Fitting a small helical binder to a Clp R domain

How does a small protein grip a surface made largely of leucine, isoleucine, methionine and phenylalanine? Such side chains offer little to hydrogen bond with, so a partner must match their shape and shield them from water. That is the problem posed by this site on a Clp R domain-containing protein from Nocardia uniformis. Every structure and outcome here is a computed prediction, untested by experiment.

The target sequence is: MTTVPPAANDATSEPRRDVCSPELLRLLDDALAVADSGGAEQVGIEHIVLAMLLHTRNIPIPALLDIGLDPTIAFARLAEFARREMETRCLTT

The starting binder, an 85-residue miniprotein, is: SAMEELKQIVQVAPIVFLAYAFGVEIASEDVEKALKMSKKELKKFVKEQFKDNPGVDVDKLMKVVRQILANYGLISPAEAEEEDN

Mutations are always in the binder. Each mutant is compared with the parent sequence, the best design so far.

Does P14Y+F22W help or hurt predicted binding? It hurts badly. Both positions lie in the binder's first helix. Proline only grazes target M52, whereas tyrosine rests against target M52 and P60 and hydrogen bonds to the N58 backbone. W22 keeps phenylalanine's partners, target I67 and L69. However, the binder shifts, and its M3, L6 and K7 lose contacts, perhaps to accommodate the larger rings.

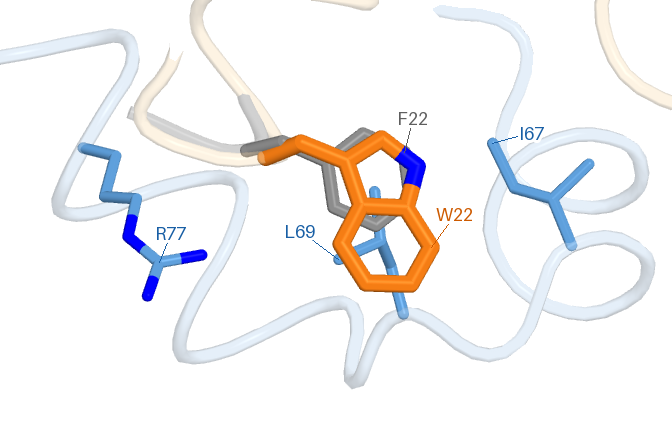
F22W beside target I67, L69 and R77, with the old side chain gray, the new one orange and target residues blue. Each close-up shows one of several predicted models, with close polar atoms joined by dashes; a bond that most other predictions lack is treated as absent in the text.

With A13R, does the modelled binder become less sticky? Yes, far less. Alanine, midway along the first helix, sits against target I48. Arginine meets target I45 instead, and the start of the helix again loses contacts. A long, charged side chain probably suits this greasy patch poorly.

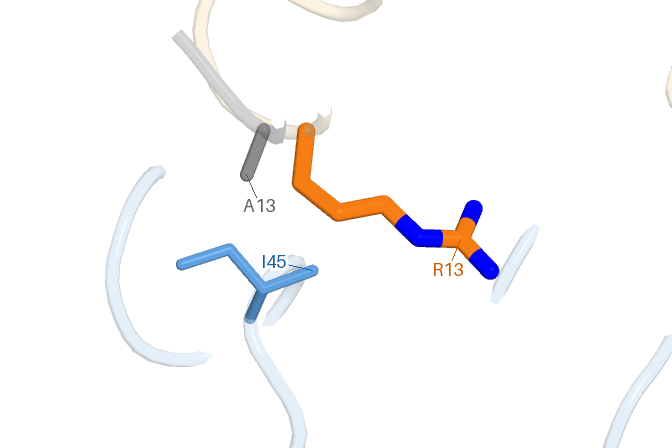
A13R near target I45, with the old binder laid onto the new pose.

Does V10E+S28K+N71S lose or gain predicted affinity? It loses affinity. V10, in the first helix, nestles among target L24, L27 and I48, while glutamate finds no lasting partner. Neither does K28 in the second helix, and S71 in the fourth keeps asparagine's contacts with target N58. Trading a hydrophobic contact for a charge is the likeliest cost.

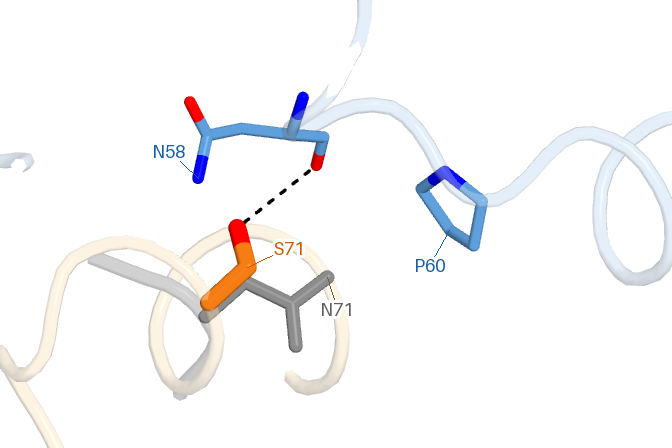
N71S beside target N58 and P60.

Would Y20P+S28A+V31I hold the target more firmly? No, less firmly, by prediction. Position 20, late in the first helix, adds target L78 to its contact with F81. In the second helix, A28 has no steady partner and I31 still meets target I45. The contacts do not explain the loss, though proline lacks a backbone NH and may strain the helix.

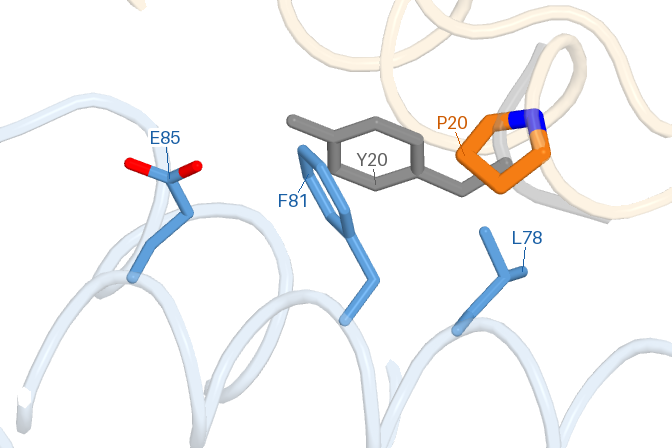
Y20P with target L78, F81 and E85.

Suppose only mutants that improve predicted binding are worth making: does Y20V+N71S qualify? It does, and becomes the parent sequence. Where tyrosine leans only on target F81, valine fits against R77, L78 and F81. S71 adds a hydrogen bond from its own backbone to target N58. Both shorter side chains may allow a closer fit, but their shares cannot be separated.

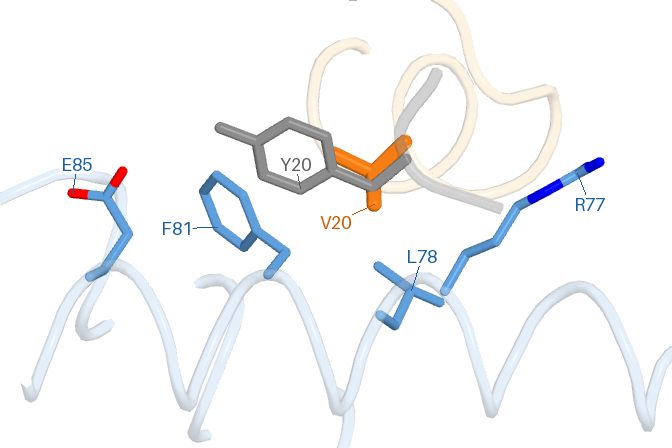
Y20V with target R77, L78, F81 and E85.

Would you expect K7R+F17R to loosen the hold? Yes, the modelled hold loosens greatly. In the first helix, R7 gives up lysine's contact with target L24 and its hydrogen bond to the target's R17 backbone. The binder's F17 sits among target M52, L53, I59, F75 and L78. Arginine there hydrogen bonds to the M52 backbone but loses L53 and F75, probably poor payment for putting charge into a hydrophobic pocket.

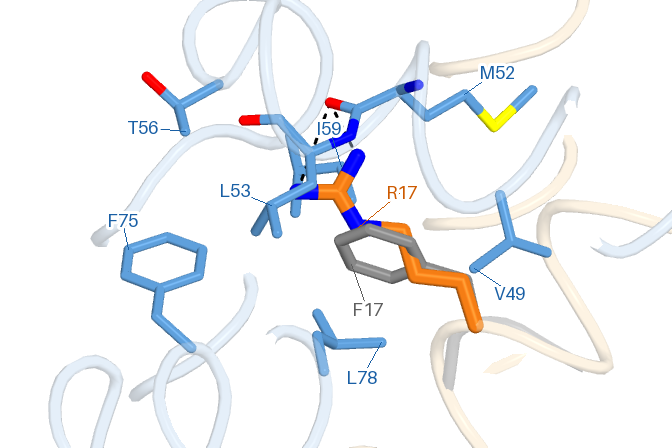
F17R among target V49, M52, L53, I59, F75 and L78.

Does M3L+A13V+S28P hurt or help? It helps predicted binding, and all three mutations join the parent sequence. V13 spans target I45 and I48, where alanine reaches only I48. Position 3, at the start of the first helix, moves from target L28 to C20, and P28 has no steady partner. Valine's modest extra bulk plausibly outweighs the contacts lost at binder I9, V10 and V12, though it is not tested alone.

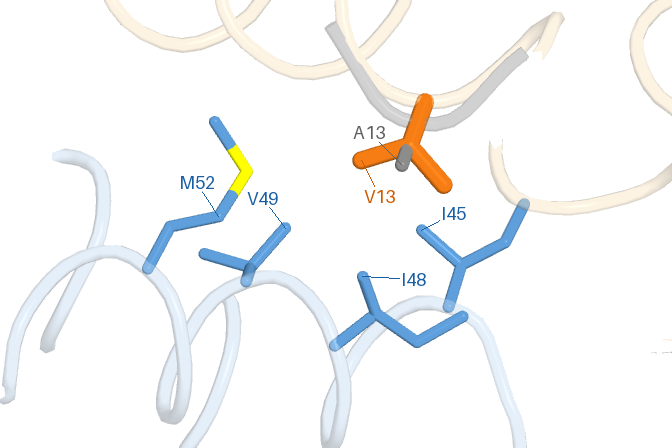
A13V with target I45, I48, V49 and M52.

Is the binder less sticky with P14I? No, it is predicted to be stickier, and I14 is carried forward. Proline has no steady target contact in this parent, and isoleucine only brushes target M52, while a few contacts elsewhere disappear. The contacts explain little. Replacing proline with a compact hydrophobic residue may steady the first helix.

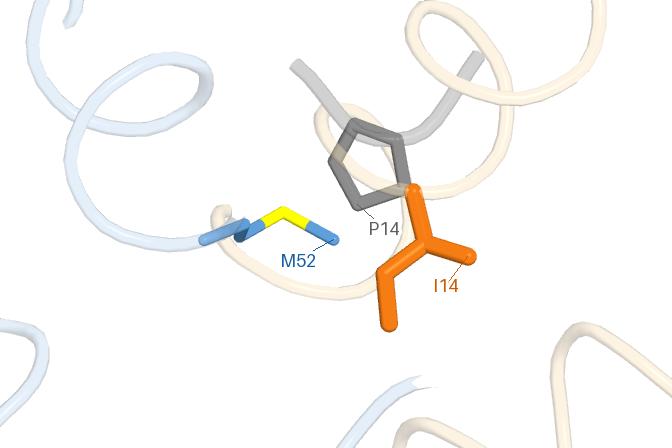
P14I beside target M52.

What does I9W+V16I+A21E do to computed affinity? It falls sharply, and no reliable bound structure emerges. In the parent's first helix, I9 touches target V4, and V16 touches target I45 and F81. A21 tucks against target L69 and A74, its backbone hydrogen bonded to R77. All three replacements are larger, and glutamate adds charge, so crowding is plausible but the culprit uncertain.

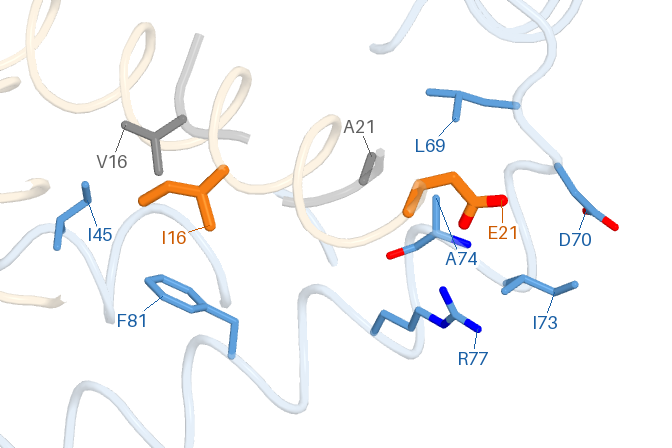
A21E and V16I near target I45, L69, A74, R77 and F81.

Would I14K give a firmer grip? No, the predicted grip is much weaker. Lysine makes fuller contact with target M52 than isoleucine does, but binder F17 loses target V49 and L53. A charge here may unsettle the neighboring hydrophobic pocket. Since lysine suits helices well, helix stability cannot be all that matters at position 14.

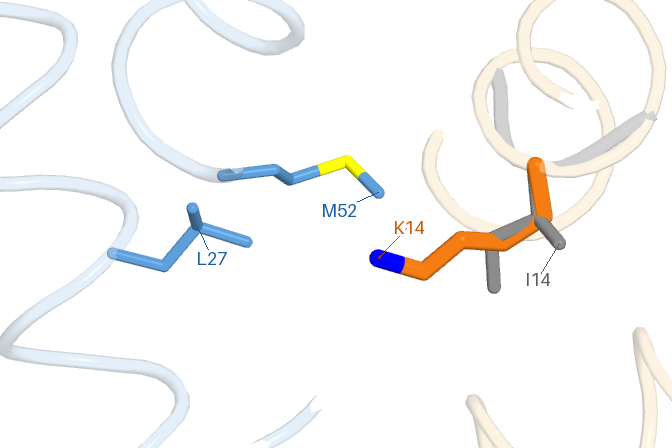
I14K with target L27 and M52.

Does V20F+A21E+Q67F earn a place by improving binding? No, predicted binding drops steeply, and the binder cannot be placed with confidence. V20 and A21 fit closely around target R77 in the parent, while Q67, in the fourth helix, only skims target P60 and A63. Both mutants carrying A21E lack a dependable structure, which casts suspicion on glutamate without isolating it.

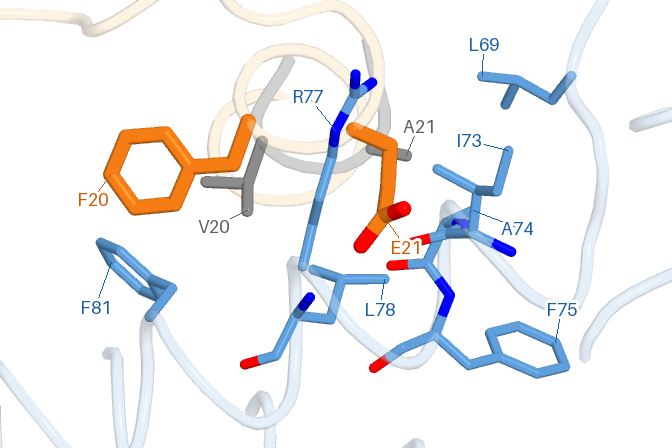
A21E and V20F near target L69, A74, R77, L78 and F81, with the mutant laid onto the parent's pose.

Should F17Y+V20I loosen the hold? In the prediction it does, greatly. I20 keeps valine's three target partners. Y17 retains target M52, L53, I59 and L78 but loses V49, and binder A21, V64 and S71 each lose an interaction. The pocket may resist a polar hydroxyl, or isoleucine's extra carbon may disturb the fit.

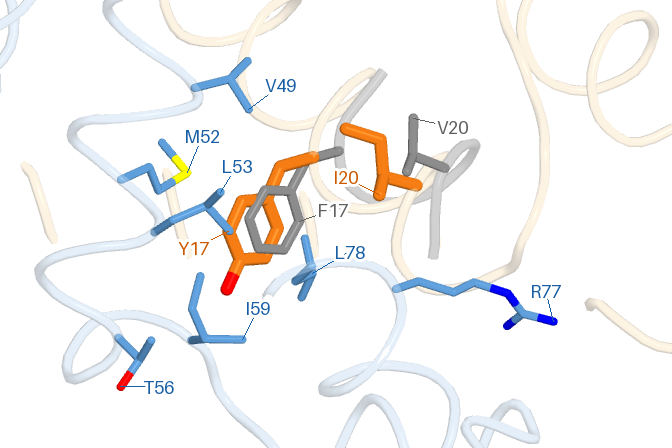
F17Y and V20I with target V49, M52, L53, I59, R77 and L78.

Is V10I+E32R+L35I a help or a hindrance? Neither: predicted binding is about the same, and the parent sequence stays. I10 rests on target I48, whereas valine now only grazes L24. In the second helix, positions 32 and 35 lose faint contacts with target T2 and P5. These small exchanges may matter little, or may cancel.

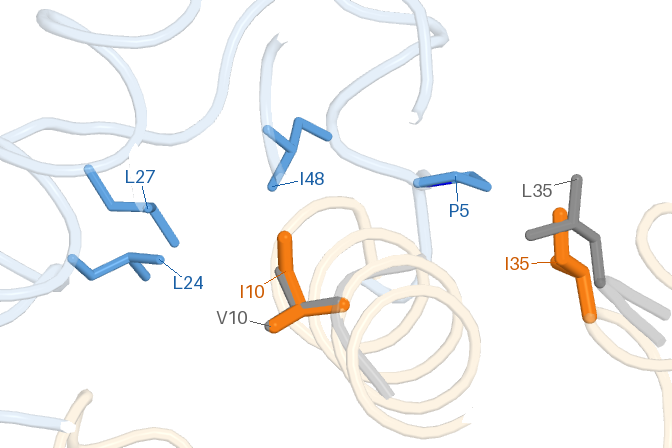
V10I and L35I with target P5, L24, L27 and I48.

Does L6I+L18F+Y72V make the binder less sticky? Yes, far less in the prediction, which offers no trustworthy bound arrangement. In the parent's first helix, L6 covers target L24 and L28, and L18 lightly meets target L64 and L69. Y72, in the fourth helix, lies against target E23, L27 and N58, its backbone hydrogen bonded to S21. Valine probably cannot span that surface, although the other mutations may contribute.

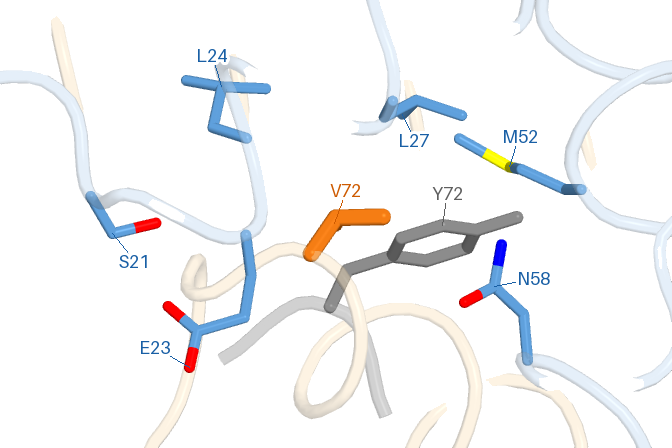
Y72V with target S21, E23, L27 and N58.

Does L3V+V31S+L35Q gain or lose affinity? It is predicted to lose. V3 firms up leucine's faint contact with target V19, and Q35 drops a marginal one with target P5. S31 gives up valine's packing against target T2 and I45. Removing that hydrophobic support from the second helix seems the likeliest cause.

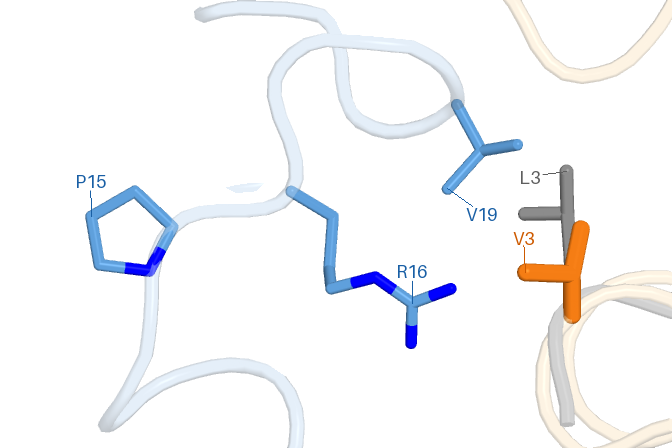
L3V near target P15, R16 and V19.

Would the binder hold on more firmly with V20A+F22Y? No, much less firmly in the modelled complex. Alanine keeps target F81 but no longer reaches R77 or L78. Y22 retains target I67 and L69 and hydrogen bonds to the I67 backbone, yet binder K60 loses its salt bridge to target D66. The new bond apparently cannot make up for these losses.

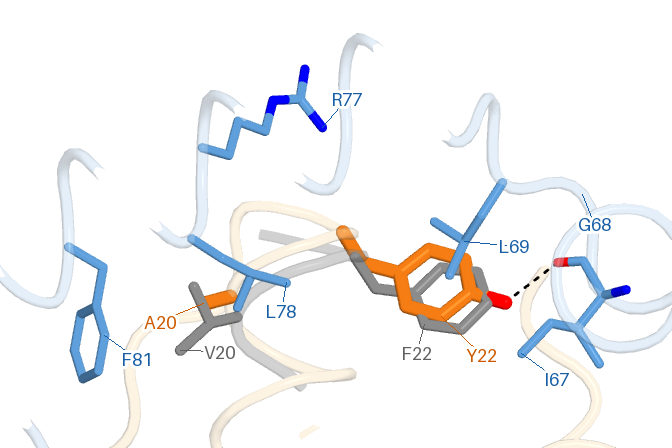
F22Y and V20A with target I67, L69, R77, L78 and F81.

The best design carries M3L+A13V+P14I+Y20V+S28P+N71S. Its interface is confidently modelled, and it is predicted to bind far better than the starting binder.

Its sequence is: SALEELKQIVQVVIIVFLAVAFGVEIAPEDVEKALKMSKKELKKFVKEQFKDNPGVDVDKLMKVVRQILASYGLISPAEAEEEDN

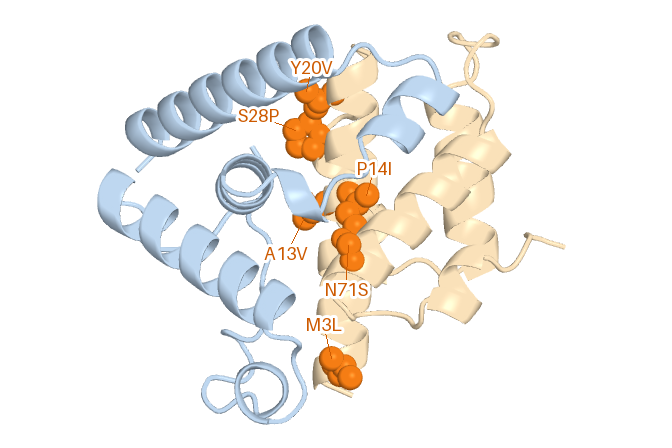
The final complex, with the target pale blue, the binder pale orange and side chains that differ from the start as orange spheres.

So what does this target want? The predictions favor a hydrophobic face along the binder's first helix, centered on F17 in the pocket of target V49, M52, L53, I59 and L78. Around it they favor compact, branched side chains: V13 against target I45 and I48, I14 near target M52, and V20 against target R77, L78 and F81. Small A21 and aromatic F22 cover the patch around target L69, while L6 covers target L24 and L28.

Support comes from hydrophobic V31 on target I45 and from the fourth helix. There V64 and I68 cover target A63, I67 and P60, and Y72 spreads across target E23, L27 and N58. Polar groups contribute where they have partners, K60 with target D66 and S71 with target N58.

The clearest thing to avoid is positive charge at binder positions 13 and 14. Mutants with several changes also warn, less conclusively, against charge at 10, 17 and 21, replacing F17 or F22 even with tyrosine, moving away from valine at 20, and shrinking 31 or 72. An added hydrogen bond is no promise of better predicted binding when the surrounding fit suffers.